Target, a DUF2188 domain-containing protein from Alphaproteobacteria: MPRFEIIYSDEPTSRALSSDSVVARNRIDAADKAMAGLKYAQLQNGAKCYRVIDGHGMVVTRGPKDAARVDT

Starting nanobody, numbered sequentially along the chain: QVQLQESGGGLVQAGGSLRLSCAASAALSDFETVGWYRQAPGKERAAAAAAVGDGYTFAADSVKGRFTISRDNAKNTVYLQMNSLKPEDTAVYYCAAQDRRDYDKIYWGQGTQVTVSS

The predicted pose of the binder on its target:
Amino acid sequence: MPRFEIIYSDEPTSRALSSDSVVARNRIDAADKAMAGLKYAQLQNGAKCYRVIDGHGMVVTRGPKDAARVDT
Amino acid sequence: QVQLQESGGGLVQAGGSLRLSCAASAALSDFETVGWYRQAPGKERAAAAAAVGDGYTFAADSVKGRFTISRDNAKNTVYLQMNSLKPEDTAVYYCAAQDRRDYDKIYWGQGTQVTVSS
Repeated sequence: MPRFEIIYSDEPTSRALSSDSVVARNRIDAADKAMAGLKYAQLQNGAKCYRVIDGHGMVVTRGPKDAARVDT
Repeated sequence: QVQLQESGGGLVQAGGSLRLSCAASAALSDFETVGWYRQAPGKERAAAAAAVGDGYTFAADSVKGRFTISRDNAKNTVYLQMNSLKPEDTAVYYCAAQDRRDYDKIYWGQGTQVTVSS
């Protein structure tokens, strides 16, 4: 299964407060793992957001509230 | 559209250093990721190093500790400092930039040859 890097931050595009490396089937599975890890990161450093980076260094998803999907 | 121009490639002895430059036609803040990708003869193109967002850097295990990515926002330029070069680093190096608003849109440079002799 491919490896993904996860950046945790306090704003969607701000600098990383912490990061993690996970093995996941695809970007959707990686995003689920990022959501789970975000709870821990929030407790450790106040992170509110994640970005998932594939093995090519490209961001393949972000959350939990993607700027394009936030309406409230 | 966005244009990326690589420079700084060439021939270097093993153990040597080389600095690649990637000049973008748009502000670096327009991109989520700007990075360097390399393709050796007979191999798939693979990531070498990338700068993601504001301050996160990605590097392939084969180059960690030897390659450093940096940026000059005033010049819209990303650099790859390549130290302790090995013959296996020989490849065409491409600059790529990921659009910040559309992650599926990737801009590619034309490539610069790096050759490391023993």

All structures and effects on binding described here were computed, and none was confirmed by experiment.

## Mutant 1

Gly53His and Phe58Leu in the nanobody's CDR2, with Arg100Trp in CDR3, were predicted to impair binding, and the starting design remained the parent. Phe58 had rested on the target's Gly55–Gly57 loop, Arg100 had hydrogen-bonded to target Thr13, and Gly53 had grazed target Arg51. The mutant could not be placed reliably, so the cause stayed unclear.

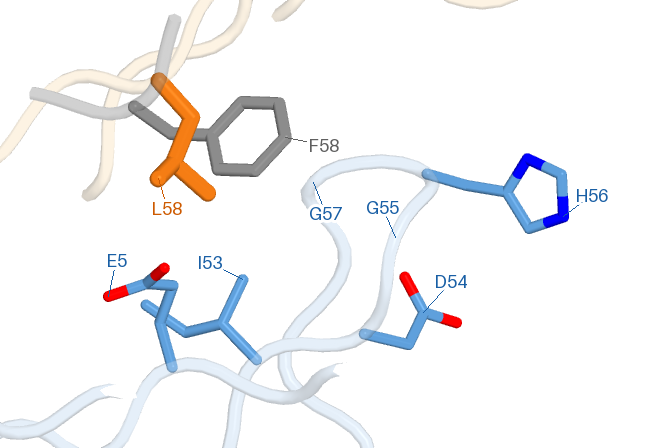
Phe58Leu beside target Gly55, His56 and Gly57, with the old side chain gray, the new one orange and target residues blue. Dashes in these pictures mark polar contacts in a single prediction; a bond that most other predictions lack is treated as absent in the text.

## Mutant 2

With Asp54Glu and Gly55Asn in CDR2, predicted affinity rose, and this mutant became the parent. Asp54 had only brushed target Arg15 and Ala16, whereas the longer Glu54 lay against Arg15. Asn55 met both target residues and hydrogen-bonded to the Ala16 backbone, where glycine had made no lasting contact. Together they probably secured a previously underused loop.

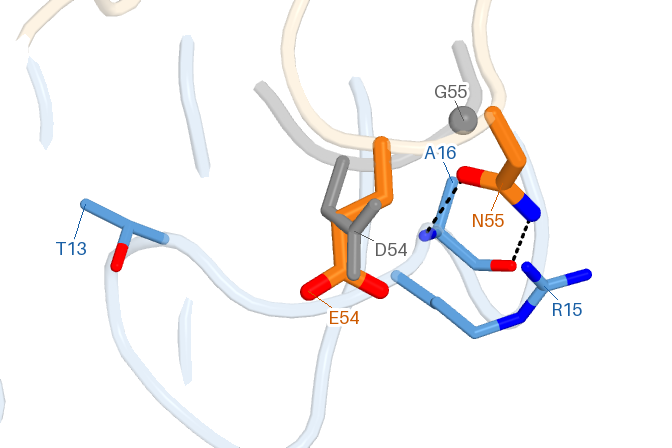
Asp54Glu and Gly55Asn near target Arg15 and Ala16.

## Mutant 3

Asn55His and Tyr103Asp gave much weaker predicted binding. His55 lost the hydrogen bond to target Ala16, while binder Glu54 left target Arg15 and binder Tyr56 left target Ser19. In CDR3, Asp103 traded tyrosine's packing and hydrogen bond for a salt bridge to target Arg62, which binder Glu32 also joined. The new charge pairs apparently could not offset the losses.

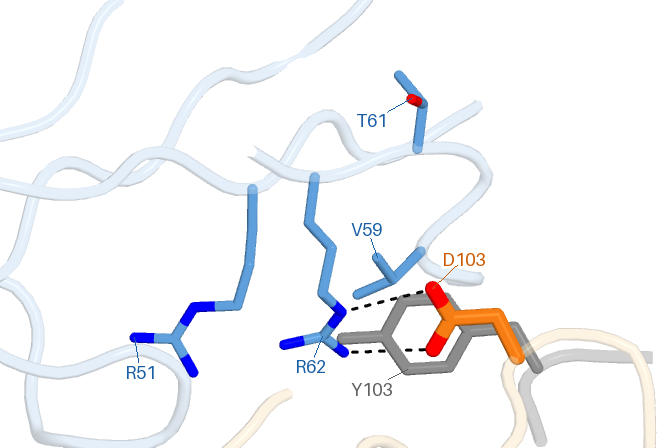
Tyr103Asp near target Val59 and Arg62.

## Mutant 4

The calculation favored Tyr56Phe, Phe58Met and Tyr103Asp, and all three were carried forward. Phe56 gave up a hydrogen bond to target Glu5 but packed against Glu5, Ile7, Ser19 and Ile53 on the target's strands. The flexible binder Met58 exchanged contact with target His56 for Glu5. Asp103 and binder Glu32 again paired with target Arg62. Since Tyr103Asp had now accompanied both a loss and a gain, it alone could not explain either.

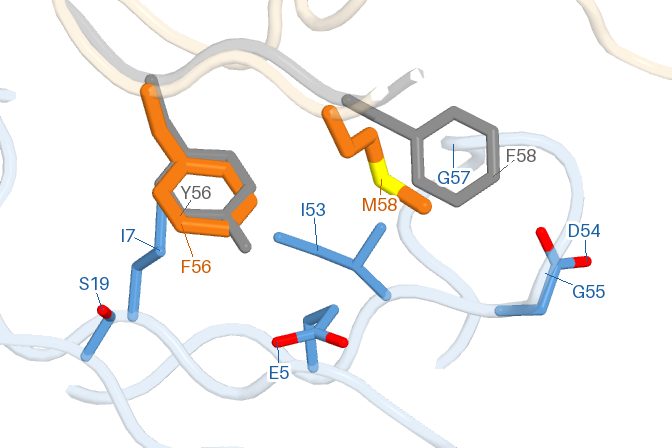
Tyr56Phe and Phe58Met near target Glu5, Ile7, Ser19 and Ile53.

## Mutant 5

Predicted affinity fell sharply with Glu54Asp, Phe56Ile and Arg100Ile. Ile56 reached only target Ile7 and Ala16, abandoning most of the surface the ring had covered. Asp54 still touched target Arg15, and Ile100 still touched target Thr13, making lost aromatic packing the likeliest cause.

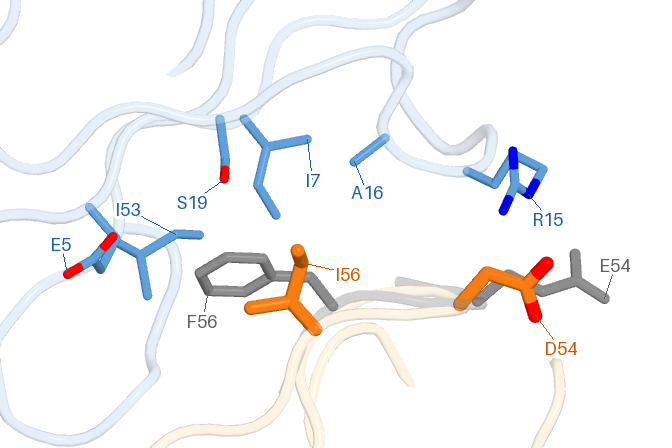
Phe56Ile and Glu54Asp near target Ile7, Arg15 and Ala16.

## Mutant 6

Thr33Tyr, Phe56Tyr and Ile106Phe were strongly disfavored by the calculation, which found no dependable binding pose. In the parent, Thr33 of CDR1 had hydrogen-bonded to the target Gly57 backbone and, like Ile106, touched target Met58. Two new rings may have crowded that loop. Tyr56, tolerated in earlier designs, was a less likely cause.

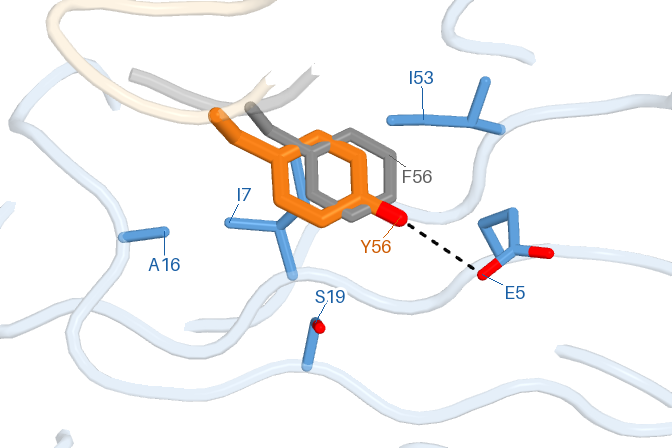
Phe56Tyr near target Glu5, Ile7 and Ile53.

## Mutant 7

The mutant carrying Val52Pro, Glu54Thr and Phe56Val was far inferior to the parent by the score. Pro52 kept contact with target Ile53, but the short, neutral Thr54 scarcely reached target Arg15, and Val56 retained only target Ile7. Shrinking these two side chains plausibly left too little of CDR2 against the target.

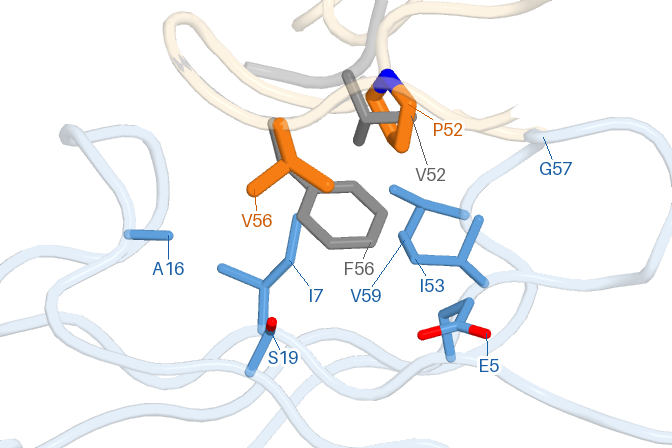
Phe56Val and Val52Pro near target Ile7 and Ile53.

## Mutant 8

Gly53Ser, Asn55Thr and Arg100Pro were predicted to impair binding severely. Ser53 added little and Pro100 stayed on target Thr13, but Thr55 lost asparagine's hold on target Arg15 and Ala16. Binder Glu54 also left Arg15, and binder Phe56 slipped off target Ser19 and Ile53, suggesting that CDR2 had loosened as a unit. A new salt bridge from binder Asp104 to target Arg62 did not compensate.

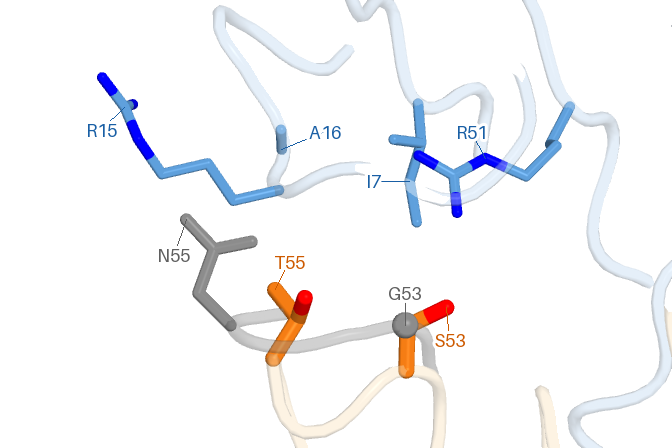
Asn55Thr and Gly53Ser near target Arg15, Ala16 and Arg51.

## Mutant 9

Thr33Trp with Gln98Leu greatly lowered predicted affinity, and no trustworthy complex emerged. Thr33 and the CDR3 residue Gln98 had hydrogen-bonded to the target backbone at Gly57 and Val59, respectively. Leucine's side chain cannot make such a bond, and tryptophan was probably too bulky to replace threonine there.

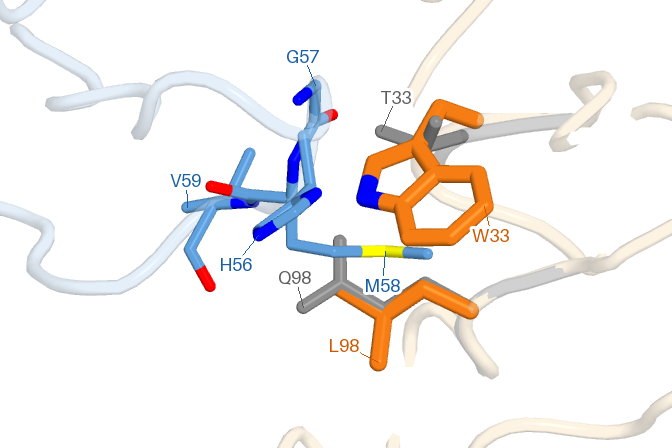
Thr33Trp and Gln98Leu, laid onto the parent's pose, near target Gly57, Met58 and Val59.

## Mutant 10

Predicted binding was stronger with Arg100Leu, Asp103Tyr and Lys105Thr in CDR3, making this the new parent. In place of aspartate's salt bridge, Tyr103 packed on target Val59 and Arg62 and hydrogen-bonded to the latter. Leu100 touched target Thr13 as arginine had, and position 105 made no consistent contact in either form. The ring's broader contact may have helped, as may removing two positive charges near an arginine-bearing surface.

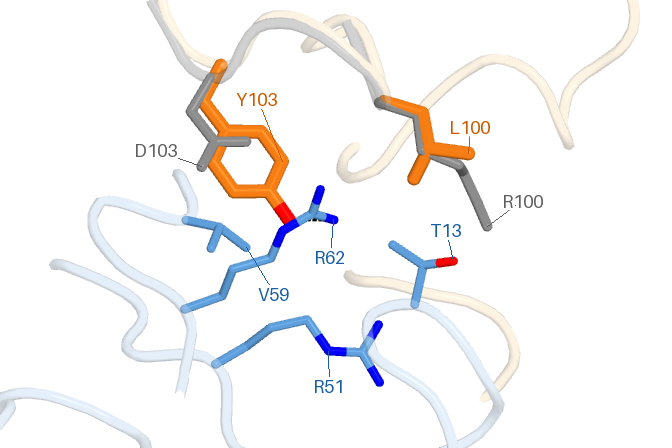
Asp103Tyr and Arg100Leu near target Thr13, Val59 and Arg62.

## Mutant 11

Val52Arg and Phe56Tyr caused a steep drop in predicted affinity, so mutant 10 remained the parent. Arg52 lay on target Ile7 and Ile53, while Tyr56 hydrogen-bonded to target Glu5 but lost its other partners. Binder Glu54 and Asn55 both lost their packing on target Arg15. Tyr56 had packed well beside Val52 before, so the long, charged arginine probably displaced it from this hydrophobic patch.

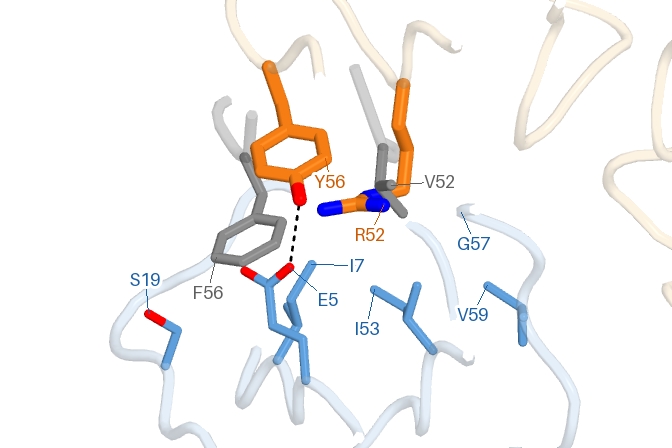
Val52Arg and Phe56Tyr near target Glu5, Ile7 and Ile53.

## Mutant 12

The calculation heavily disfavored Glu54Asp with Asn55Asp. In this parent, Glu54 formed a salt bridge with target Arg15, whereas Asp54, one methylene shorter, made no stable contact. Asp55 kept the backbone hydrogen bond to target Ala16 but no longer packed against that residue. Extra negative charge was evidently no substitute for reach and fit.

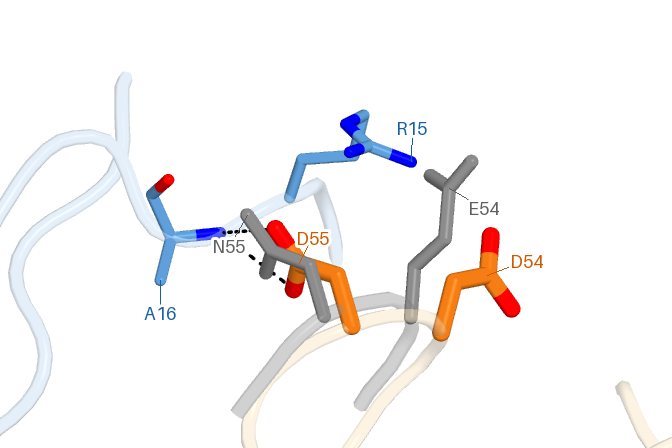
Asn55Asp and Glu54Asp near target Arg15 and Ala16.

## Mutant 13

For Asn55Gln, Phe56Leu and Tyr103Phe, predicted binding was far weaker. Gln55 kept an amide yet lost its hold on the target, binder Glu54 stopped packing on target Arg15, and Leu56 touched only target Glu5. Phe103 still covered target Val59 and Arg62 but lacked the hydroxyl for a hydrogen bond. Each chemically conservative mutation thus cost a contact.

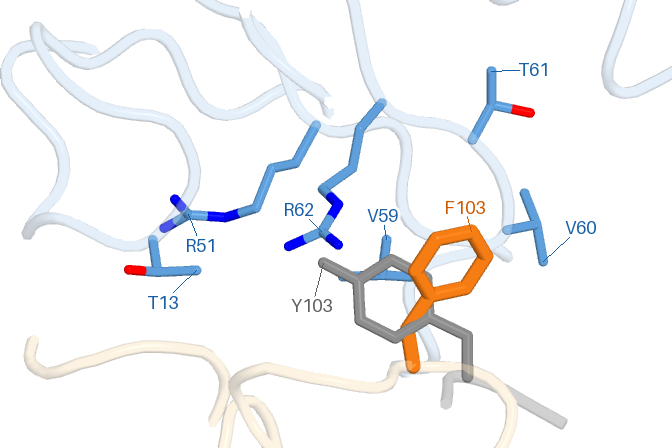
Tyr103Phe near target Val59, Val60 and Arg62.

## Mutant 14

Glu32Gln, Phe56Arg and Leu100Gln proved markedly inferior by the score. Neutral Gln32 lost the CDR1 salt bridge to target Arg51. Arg56 gained one with target Glu5 but left target Ser19 and Ile53. Gln100 made a backbone hydrogen bond with target Arg62, while binder Tyr103 lost its own bond to that residue. The new polar contacts seemed worth less than those they replaced.

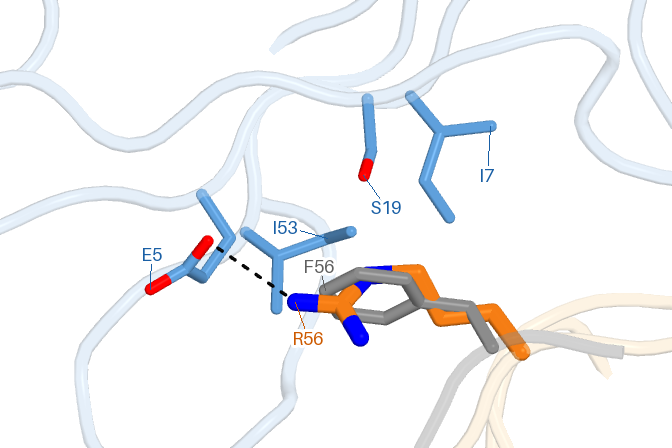
Phe56Arg near target Glu5, Ile7, Ser19 and Ile53.

## Mutant 15

Glu54Trp and Ile106Met were predicted to weaken binding substantially. Trp54 forfeited the salt bridge to target Arg15 and merely grazed target Thr13. Met106 still met target Met58, although binder Thr33 no longer did. The missing charge pair was the more obvious explanation.

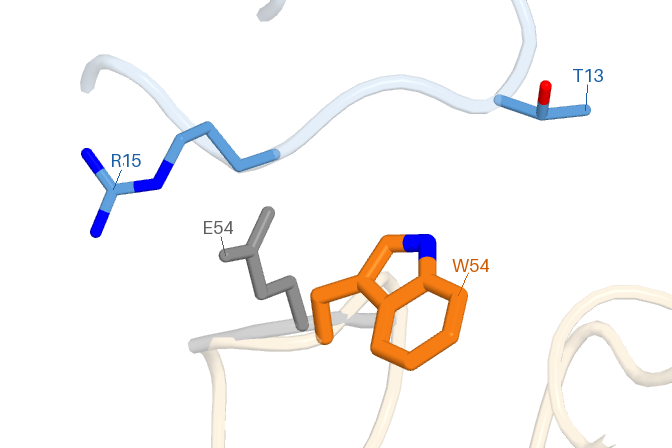
Glu54Trp near target Thr13 and Arg15.

## Mutant 16

Predicted affinity plunged with Glu32Lys, Val52Leu and Leu100Trp, and the model could not settle on a pose. Lys32 put a positive charge where glutamate had paired with target Arg51, so repulsion was plausible. The other mutations added bulk at sites that had touched target Ile53 and Thr13, and could also have contributed.

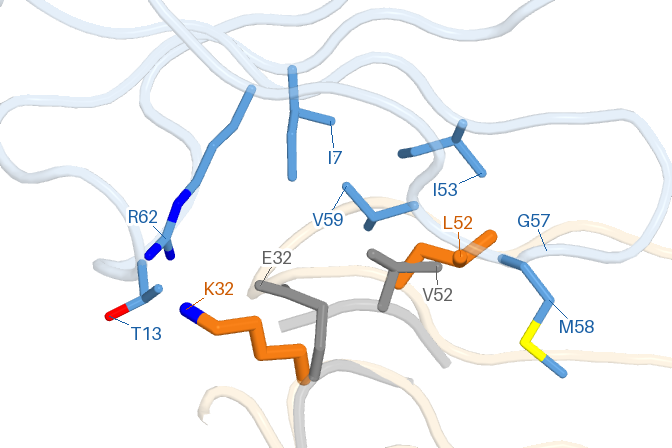
Glu32Lys and Val52Leu, laid onto the parent's pose, near target Ile53 and Val59.

## Mutant 17

Val52Ile, Met58Lys and Tyr103Asp were strongly disfavored by the calculation. Ile52 added contacts with target Ile7 and Gly57, and Lys58 and Asp103 formed salt bridges with target Glu5 and Arg62, respectively. However, packing from position 103 onto target Val59 disappeared, as did binder Glu54's salt bridge to target Arg15. These shifts did not readily explain so large a decline.

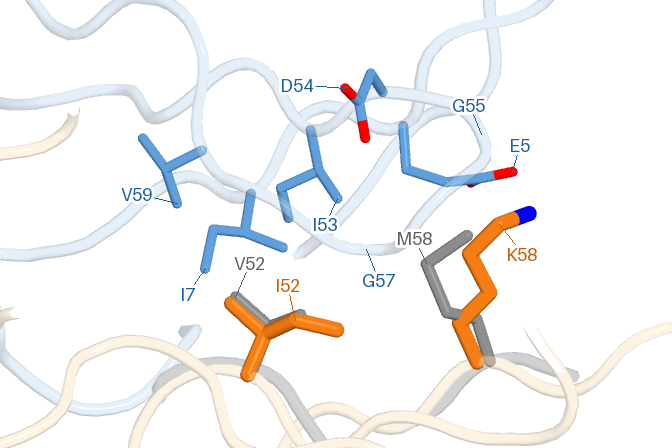
Met58Lys and Val52Ile near target Glu5, Ile7 and Ile53.

## Mutant 18

With Thr33His and Asn55Ala, predicted binding was much weaker and no credible pose was found. Alanine removed the amide that had held target Ala16, while histidine replaced the threonine bonded to target Gly57. As in mutants 6 and 9, a ring at position 33 coincided with loss of the pose, though it was never tested alone.

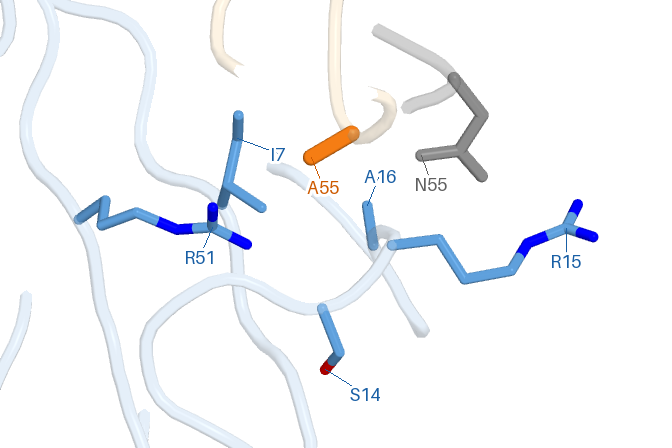
Asn55Ala near target Arg15 and Ala16.

## What the predictions favored

The best design was mutant 10, with far stronger predicted binding than the start and a confidently modelled interface. It carried Asp54Glu, Gly55Asn, Tyr56Phe, Phe58Met, Arg100Leu and Lys105Thr.

Final nanobody: QVQLQESGGGLVQAGGSLRLSCAASAALSDFETVGWYRQAPGKERAAAAAAVGENFTMAADSVKGRFTISRDNAKNTVYLQMNSLKPEDTAVYYCAAQDLRDYDTIYWGQGTQVTVSS

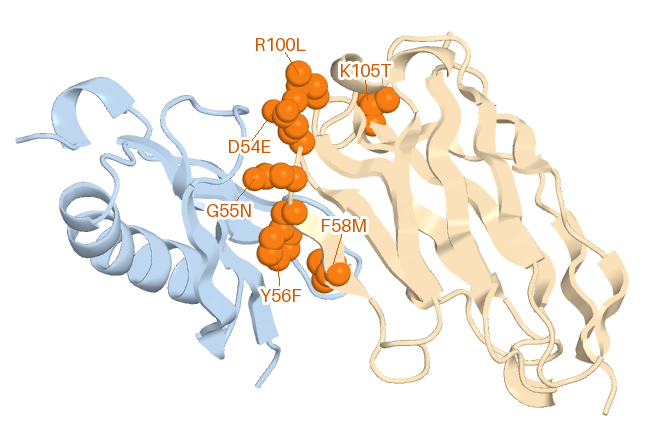
The final complex, with the target pale blue, the binder pale orange and side chains that differ from the start as orange spheres.

Because mutations came in groups, preferences at single positions remained inferences. In CDR2, the predictions favored a long acidic side chain, Glu54, for target Arg15, and the short amide of Asn55 for the target Ala16 backbone. The target strands around Ile7 and Ile53 suited the flat ring of Phe56 beside a compact Val52, with the binder's Met58 reaching target Glu5.

The target's His56–Val59 loop was held by backbone hydrogen bonds from the binder's small Thr33, framework Tyr37 and Gln98, supported by packing from binder Ala47 and Ile106. The calculation also favored acidic Glu32 opposite target Arg51, and Tyr103, with both ring and hydroxyl, against target Val59 and Arg62.

The predictions argued against rings at binder position 33, loss of the acid at 32, replacement of Glu54 or Asn55, nonaromatic residues at 56, and positive charges at 52 or 58. New salt bridges gave no reliable predicted gain when they displaced existing packing.